A binder for this site has to make peace between grease and charge. The target, a growth inhibitor from Clostridia, presents a few nonpolar side chains, including a tyrosine, an isoleucine and an alanine, among glutamates, a lysine and an arginine. Covering nonpolar surface is usually rewarding, but pulling water off a nearby charge is costly unless the binder supplies a polar partner.

The target sequence: MTKFEPGEVVLVPFPFSDLTGVKKRPALVLADIEGGHEIICLMLTSVQMKSEKYEYNIASWKEAGLLKPTVARIHRLFTLNQNMVHKKLGRLAAEEYTIILQRVINLLTYKI

The starting binder, a 112-residue nanobody: EVQLVESGGGLVQAGGSLRLSCVASGITIENKAMAWYRQPPGNERDWVATILKEGTNYADSVKGRFTVSRDNAKNTLYLQMNSLEPEDTATYYCWDPRNEIWGQGTLVTVSS

The two are predicted to dock like this:
Amino acid sequence: MTKFEPGEVVLVPFPFSDLTGVKKRPALVLADIEGGHEIICLMLTSVQMKSEKYEYNIASWKEAGLLKPTVARIHRLFTLNQNMVHKKLGRLAAEEYTIILQRVINLLTYKI
Amino acid sequence: EVQLVESGGGLVQAGGSLRLSCVASGITIENKAMAWYRQPPGNERDWVATILKEGTNYADSVKGRFTVSRDNAKNTLYLQMNSLEPEDTATYYCWDPRNEIWGQGTLVTVSS
């Protein structure tokens, strides 16, 4: 059983692919479910919608193991089984992970 | 209350330079992530640059021409813009990602 930590960047299958295959996509690990085989992730992508409200431009993407400029999609959380992870790419700088996490928390707690 | 106030915008000829300032109050910007965005007329806000505790990164369109720095004594973030092009025409904003606070913006117009 491979352990994953919050802040790690992983390569995972994209849940909604075309009819002929599964598209691999980077994701940010937010939580490892203790005692289970699941992780909670946030979608990463190089395709920008230029929506500052729902995107965070990762400044240190190269150091995180990504191959091109990448944004975090603040609203695109998902859960997957750990065995679906193709590989670990790296780890996001702690400062940027904290910002992204705070943005997700703020979105989820809006109007409380 | 956190406030960010940009200044230094204006009209400049292509090939020219400008330095924008963003004075922060209500927070200390030393060692904290801060960012510059810009909004071209009729378009969405685009990420320009982020300064982290350890390093600075830039959008590809401005890399090599723009430099972010800060003066901790004045609690001020700077954007030095060199070799300006008409495509750099935009309202420039500084941004505190952690508090999700934007400045009011300063207009830069680059004439050909």

All structures and outcomes here are computed predictions, untested by experiment. Residues are numbered sequentially along each chain, not by an antibody scheme. Every swap is in the binder, and each mutant is built on the best design so far.

The first mutant is A33F/N57T/R98S. The binder's Ala33, in CDR1, makes a backbone hydrogen bond to target Glu95. Its Asn57, in CDR2, rests on target Ala59 and hydrogen bonds to that residue's backbone, while its Arg98, in CDR3, grazes target Thr98 and Gln102. Benchmarked against the starting design, this mutant ranks lower for predicted binding. No reliable bound arrangement emerges, so there are no new contacts to explain the drop.

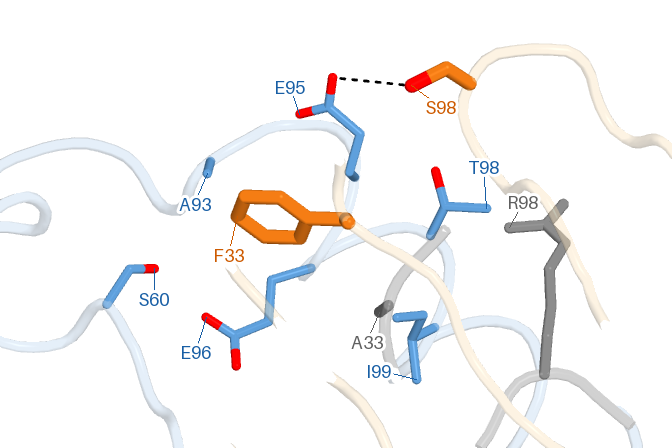
A33F and R98S near target Glu95, Glu96, Thr98 and Ile99, with old side chains in gray, new ones in orange and target residues in blue. The close-ups each come from a single predicted structure, whose polar contacts are dashed; the text follows the consensus of the predictions, so the two can differ.

Next comes L52F/R98L/E100Q. Besides replacing Arg98, it changes the binder's Leu52, which lies against target Glu95 and Glu96, and its Glu100, which forms a salt bridge with target Arg103 and a hydrogen bond with Asn106. Predicted binding after these swaps is far worse than that of the starting design, and the nanobody cannot be placed with confidence. A rigid ring may fit poorly where leucine sat in CDR2, though no single swap can be blamed.

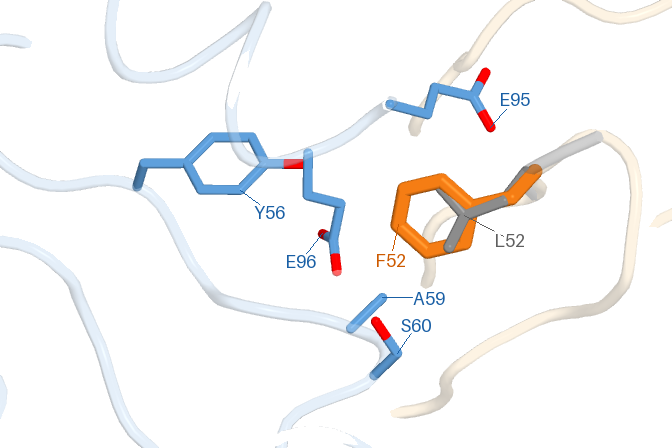
L52F laid onto the earlier pose, near target Tyr56, Ala59, Glu95 and Glu96.

L52Y/R98L/E100A revisits those positions, which meet the target's glutamate pair, the edge of Thr98 and Gln102, and Arg103 and Asn106, respectively. With these swaps, the modelled association seems to deteriorate sharply. Again the docking is uncertain. Tyrosine brings a hydroxyl that could in principle bond to a glutamate, but this combination shows no sign of a benefit.

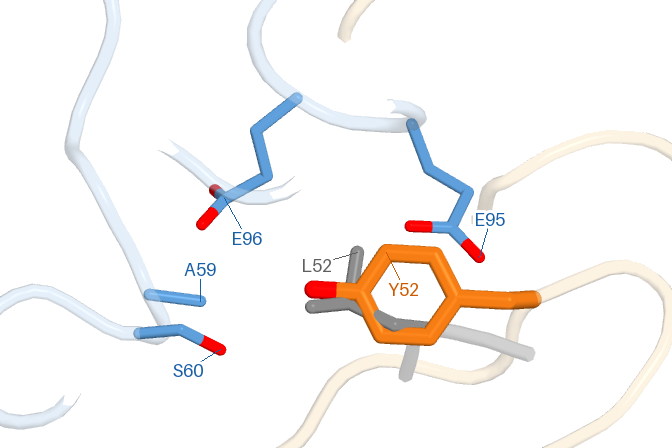
L52Y beside target Ala59, Ser60, Glu95 and Glu96.

L52I/W95F/E100A alters the same binder leucine and glutamate, along with Trp95, a CDR3 residue that leans on target Arg103. The computed verdict is greatly reduced binding, with no trustworthy pose. Isoleucine is the same size as leucine but branches closer to the backbone, so shape could matter, although the CDR3 swaps cloud that reading.

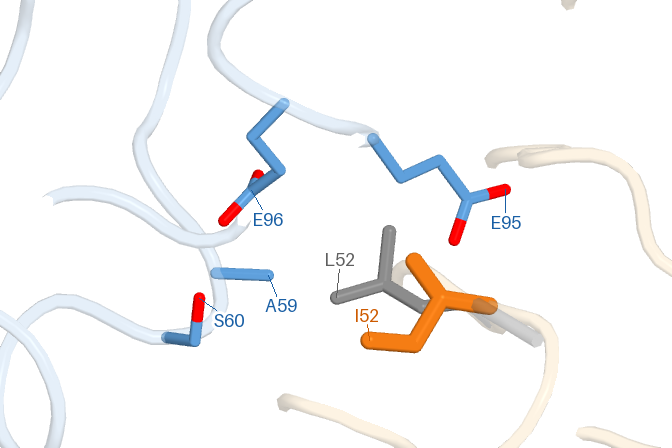
L52I superimposed on the earlier pose, near target Ala59, Glu95 and Glu96.

In K53R/E54R/R98L, the outgoing binder residues are Lys53, with a backbone hydrogen bond to target Glu95, Glu54, with no lasting contact, and Arg98, which skims target Thr98 and Gln102. Compared with the starting design, this mutant ranks higher for predicted binding, and all three swaps carry forward.

The binder's Arg53 keeps the backbone bond, Arg54 stays unengaged, and Leu98 settles against target Ile99 and Gln102. Leucine plausibly suits the exposed isoleucine on this helix better than a charged arginine does. A more positive CDR2 may also complement the acidic surface nearby, and the two effects cannot be separated.

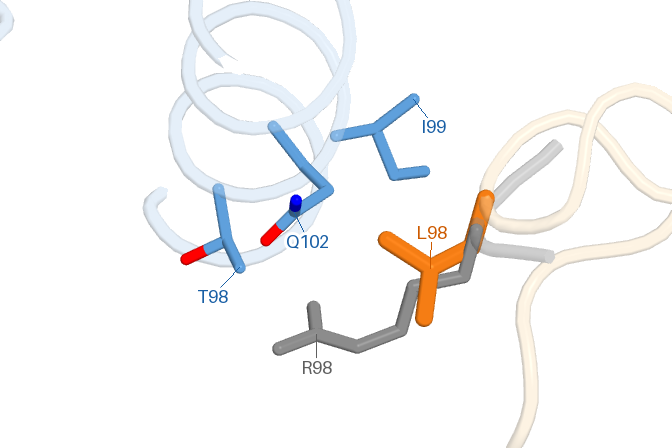
R98L with target Thr98, Ile99 and Gln102.

On this new background, A33T/N57V/P97L changes the binder's Ala33, which touches and bonds to target Glu95, its Asn57, on target Ala59, and its Pro97, on target Tyr56 and Ile99. Binding is predicted to be much worse than that of the best design so far. The complex is too uncertain to read, but losing proline's backbone restraint might loosen CDR3, and valine cannot make asparagine's side-chain hydrogen bonds.

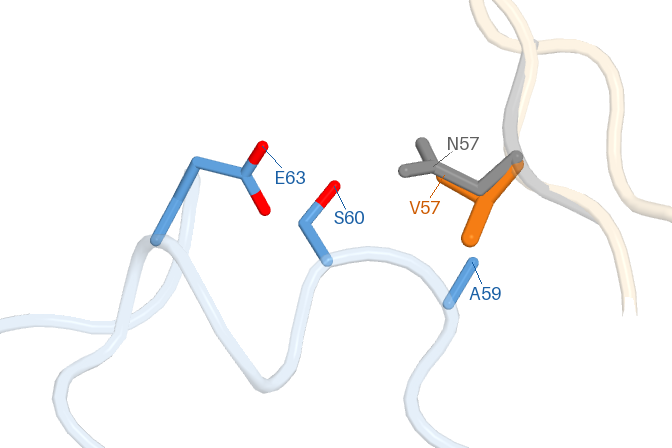
N57V laid onto the earlier pose, beside target Ala59, Ser60 and Glu63.

L52F/L98R/E100M replaces the binder leucine on target Glu95 and Glu96, the leucine on target Ile99 and Gln102, and the glutamate paired with target Arg103 and Asn106. With this trio, the predicted association seems to weaken severely, and no convincing pose remains. That fits a preference for leucine at binder positions 52 and 98 without isolating either.

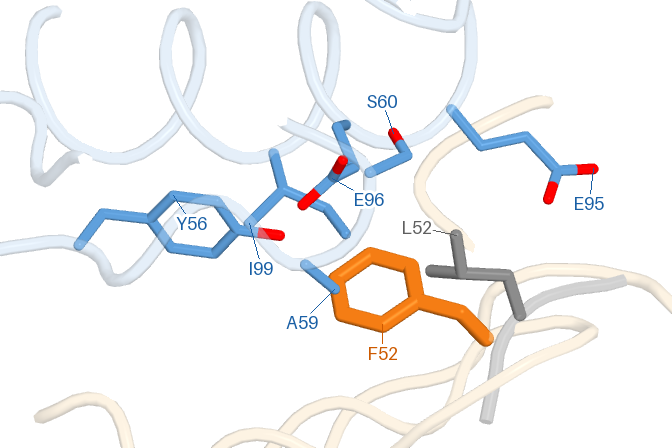
L52F among target Tyr56, Glu95, Glu96 and Ile99.

A33R/L52Y/W95I changes the binder's Ala33 and Leu52, both against target Glu95, and its Trp95, now against target Tyr56 and Arg103. The verdict is a steep fall in predicted binding, with the nanobody's placement unresolved. An arginine near glutamates looks attractive on paper, but enlarging two side chains that face the same spot may crowd it.

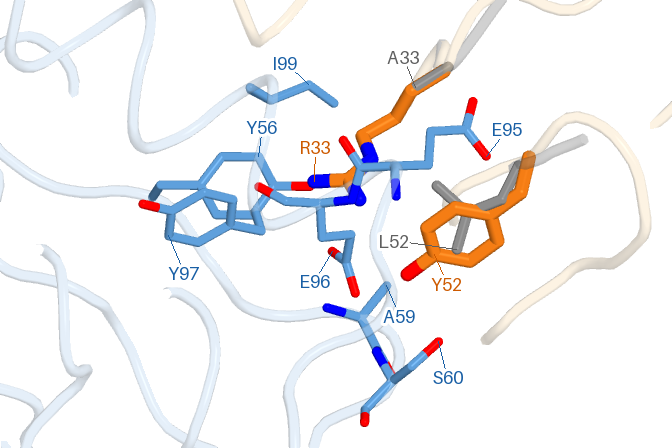
L52Y and A33R overlaid on the earlier pose, near target Tyr56, Glu95, Glu96 and Ile99.

W95L is a single swap, removing the binder's indole ring from target Tyr56 and Arg103. Set against the best design so far, it ranks higher for predicted binding and is kept.

The new Leu95 has no stable contact with the target. The binder's Leu98 gains a contact with target Thr98, but its Asp46 loses a salt bridge to target Lys50, its Glu100 loses the bond to target Asn106, and its Trp102 leaves target Glu52. These contacts do not explain the gain. Perhaps a smaller side chain lets CDR3 sit more comfortably.

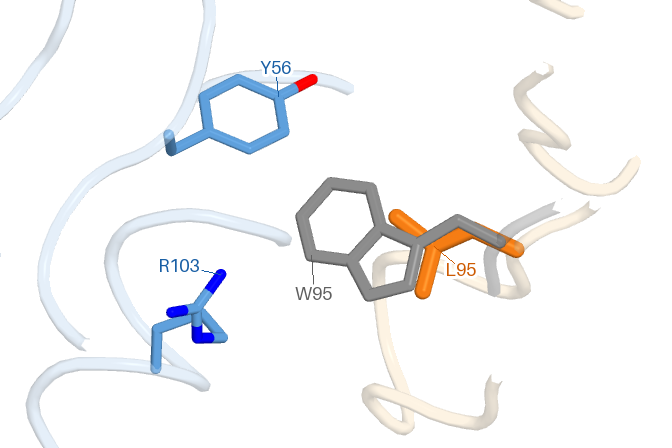
W95L next to target Tyr56 and Arg103.

G55S/Y58F/L95F changes three binder residues with no steady hold on the target, two in CDR2 and one in CDR3. Modelled binding after these swaps is better than that of the best design so far, so all three are adopted.

The nanobody shifts on the target. Its Ser55 touches target Ser60 and hydrogen bonds to Glu63, its Phe58 makes a backbone hydrogen bond to target Gln48, and its Phe95 remains unengaged. Binder Thr50 now meets target Tyr56 and bonds to the backbone of target Asn57, while binder Ala33 lets go of target Glu95 and binder Tyr37 loses a bond to target Asn57. Serine offers a carboxylate the hydroxyl that glycine lacks, which may help, but the gain could also come from the overall reseating.

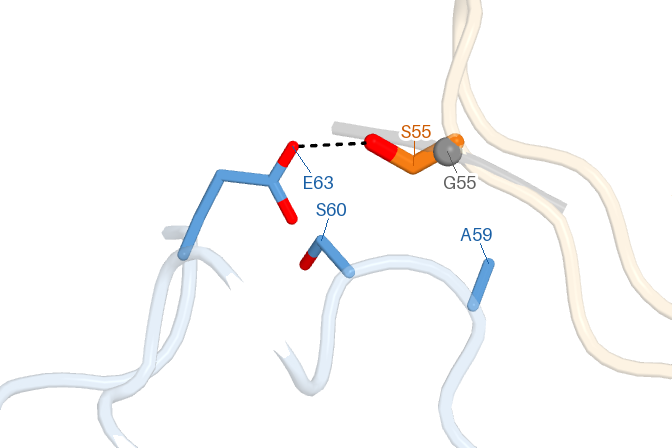
G55S near target Ala59, Ser60 and Glu63, with the old binder laid onto the new pose.

In I51L/T56N/L98M, the binder's Ile51 and Thr56 only brush target Ala59, the latter also Trp61, whereas its Leu98 sits on target Thr98 and Ile99. With these swaps, the computed association seems to deteriorate.

Neither new CDR2 residue holds a contact, while Met98 keeps leucine's partners and adds target Gln102. Binder Thr50 loses its grip on target Tyr56 and Asn57, and binder Arg53 trades a salt bridge with target Glu95 for packing and a backbone bond. Those losses may outweigh the additions.

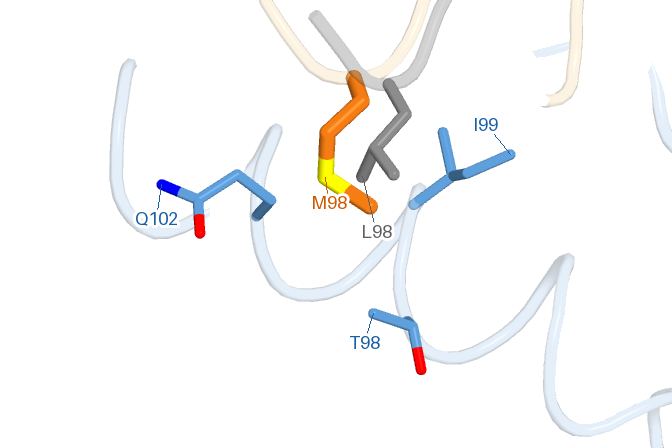
L98M beside target Thr98, Ile99 and Gln102.

L98M alone isolates the swap of that leucine on target Thr98 and Ile99. The predicted verdict is much reduced binding. The pose moves, the binder's Met98 finds no lasting partner, and its Thr50 comes off target Tyr56. Branched leucine may seat this loop better than flexible methionine, though it is unclear why the same swap costs less alongside I51L/T56N.

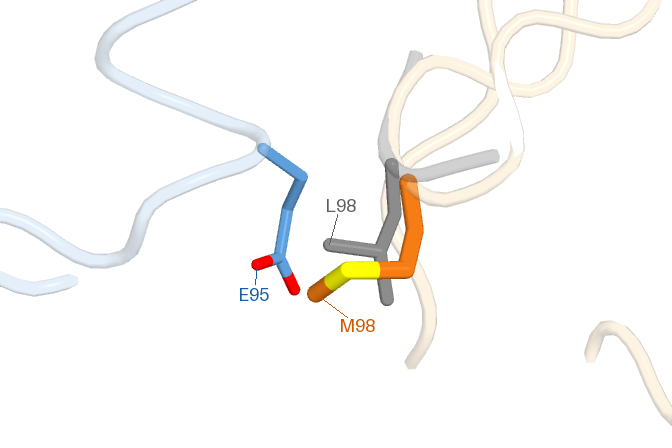
L98M and target Glu95, with the old binder superimposed on the new pose.

A33T/L52F/F58L replaces the binder's Ala33, now just grazing target Tyr56, Glu96 and Ile99, its Leu52, on the glutamate pair, and its Phe58, backbone-bonded to target Gln48. Benchmarked against the best design so far, the mutant ranks far lower for predicted binding.

Binder Thr33 gains contacts with target Glu95 and Ile99, Phe52 extends to target Ala93, and Leu58 preserves the backbone bond. However, the binder's Thr50 and Pro97 both leave target Tyr56, and its Arg53 salt bridge breaks. Larger side chains may be buying local contacts at the expense of the wider fit.

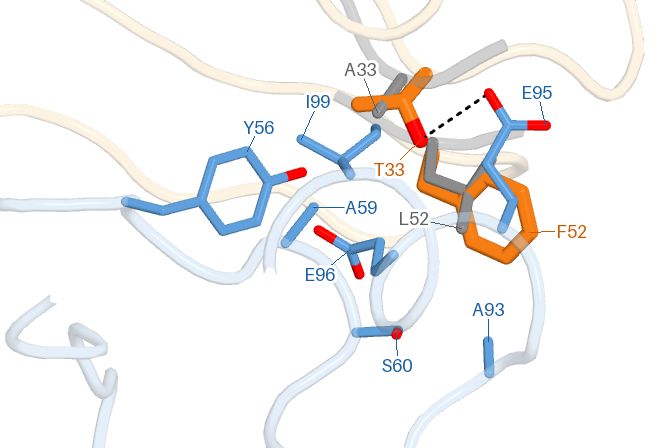
L52F and A33T among target Tyr56, Ala93, Glu95, Glu96 and Ile99.

E100G removes the binder side chain that lies along target Arg103 and forms a salt bridge with it. Predicted binding afterward is on par with that of the best design so far, which keeps its place. The binder's Gly100 makes no stable contact, and its Asp46 slips off target Lys50. The salt bridge apparently adds little, perhaps because pairing the charges barely repays the cost of taking them out of water.

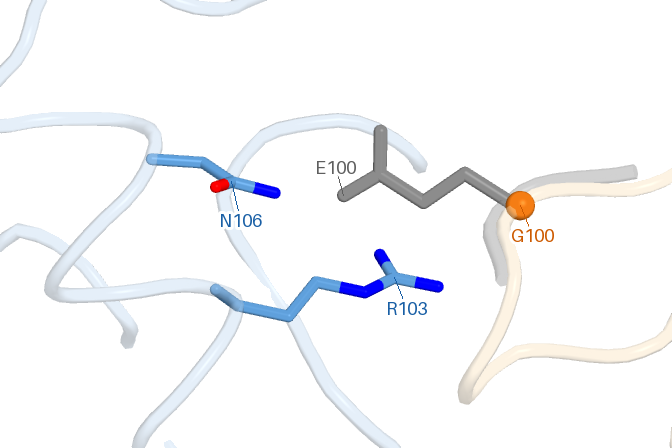
E100G opposite target Arg103 and Asn106.

A33L/P97H/E100Q changes that glutamate again, together with the binder's lightly touching Ala33 and its Pro97, which rests on target Tyr56 and Ile99. Here the modelled association seems to deteriorate badly, leaving no dependable pose. Since Glu100 looks dispensable, suspicion falls on the added bulk at binder positions 33 and 97, which face the same patch.

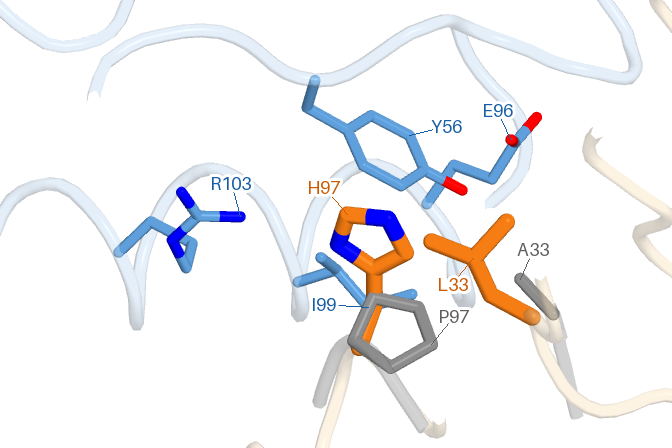
A33L and P97H laid onto the earlier pose, near target Tyr56, Glu96, Ile99 and Arg103.

T50S trims one methyl group from the binder's Thr50, the CDR2 residue that touches target Tyr56 and Ala59 and bonds to the backbone of target Asn57. The verdict is a large loss of predicted binding, and the nanobody has no well-defined placement. Serine retains the hydroxyl, so the methyl probably matters, either by filling nonpolar space or by keeping the hydroxyl aimed at its partner.

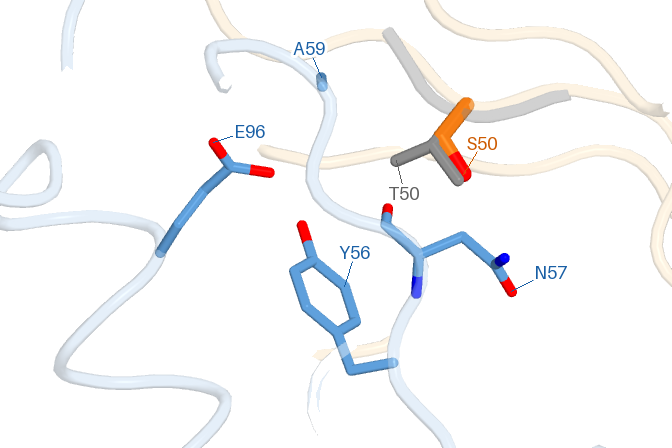
T50S overlaid on the earlier pose, beside target Tyr56, Asn57 and Ala59.

T50A/R53T/L98Q replaces that same threonine, the binder arginine paired with target Glu95, and the leucine on target Thr98 and Ile99. Against the best design so far, it ranks much lower for computed binding. No credible complex is available to inspect, but the result agrees with the single swaps that found binder positions 50 and 98 sensitive.

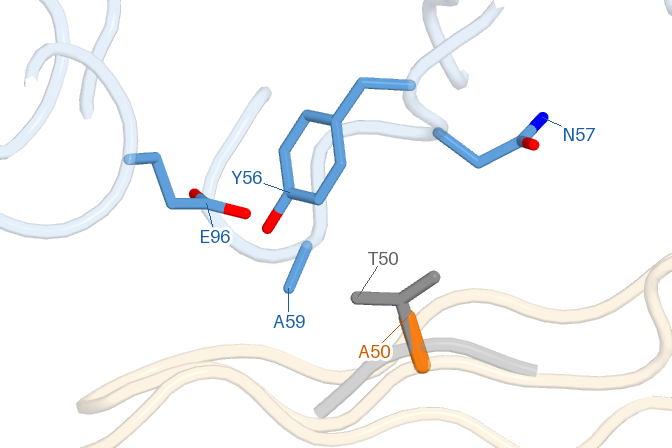
T50A superimposed on the earlier pose, beside target Tyr56, Asn57 and Ala59.

R53L/P97V/E100K alters the binder's salt bridge partners for target Glu95 and Arg103, plus its proline on target Tyr56 and Ile99. Binding is expected to be far worse than that of the best design so far, and the pose is uncertain. Lysine could repel target Arg103, a harsher change than simply deleting a charge, though either of the other swaps might be responsible.

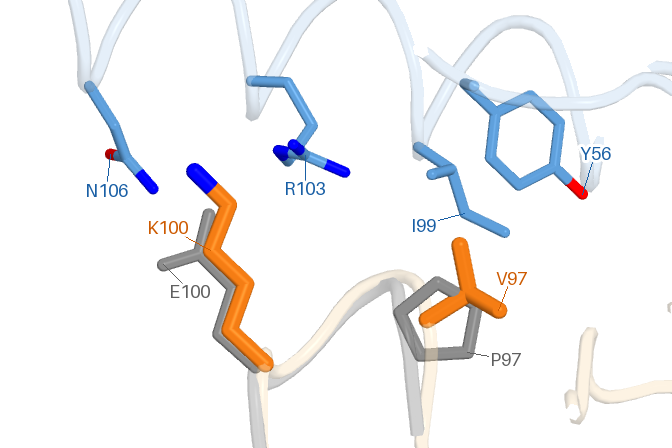
P97V and E100K laid onto the earlier pose, near target Tyr56, Ile99, Arg103 and Asn106.

P97M changes only the CDR3 proline that lies against target Tyr56 and Ile99. With this swap, the predicted association seems to weaken. Binder Met97 still touches target Tyr56 and adds a backbone hydrogen bond to Arg103, but no longer covers Ile99. Although the binder's Asp60 gains a bond to target Gln48, its Asp46, Thr50 and Leu98 lose their packing against target Lys50, Tyr56 and Thr98, respectively. Proline's compact ring probably both fits this patch and holds the loop in shape.

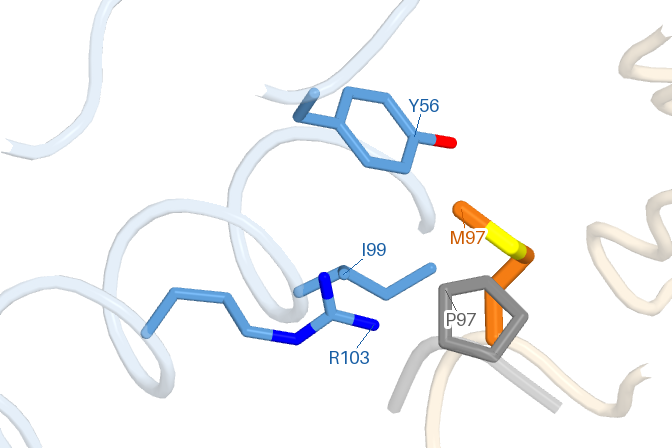
P97M with target Tyr56, Ile99 and Arg103.

The best design overall is therefore the one produced by G55S/Y58F/L95F. Relative to the start it carries K53R/E54R/G55S/Y58F/W95F/R98L, and its predicted binding is far better, with moderate confidence in the modelled interface.

Its sequence: EVQLVESGGGLVQAGGSLRLSCVASGITIENKAMAWYRQPPGNERDWVATILRRSTNFADSVKGRFTVSRDNAKNTLYLQMNSLEPEDTATYYCFDPLNEIWGQGTLVTVSS

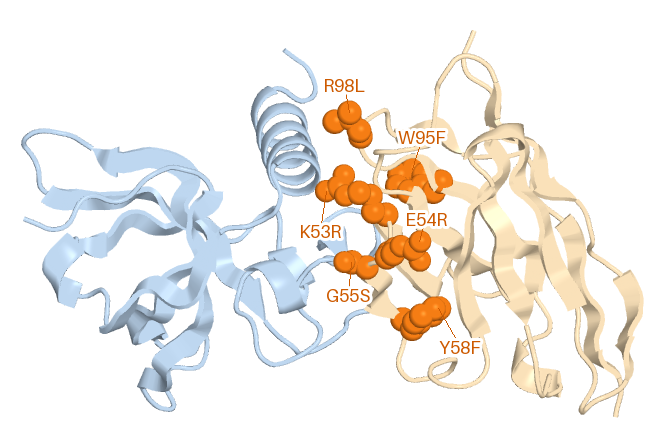
The whole final complex, with the target in pale blue, the binder in pale orange and side chains that differ from the start as orange spheres.

What the predictions favor for this target is a close, compact fit over its Tyr56, Ala59 and Ile99. The clearest evidence is for threonine at binder position 50, proline at 97 and leucine at 98, since a single swap at each lowers predicted binding. Threonine supplies both a methyl and a hydroxyl, proline a small rigid ring, and leucine a branched nonpolar cover for the helix.

Around that core, the favored design answers the target's acids with polar partners: Arg53 for target Glu95 and Ser55 for target Glu63, although neither swap is tested alone. The binder's Asn57 bonds to the backbone of target Ile58 and Thr70, and its framework residues Tyr37, Asp46, Trp47 and Trp102 extend the interface over target Gln48, Lys50 and Glu52. Gripping target Arg103 seems less important, as binder position 95 does better with leucine than tryptophan and position 100 tolerates glycine.

The predictions argue against extra bulk at the binder's Ala33 and Leu52, with the caveat that those swaps always come in company. They also discourage flexible methionine at positions 97 and 98, and any new contact that comes at the price of lifting the binder's Thr50 off the target's Tyr56.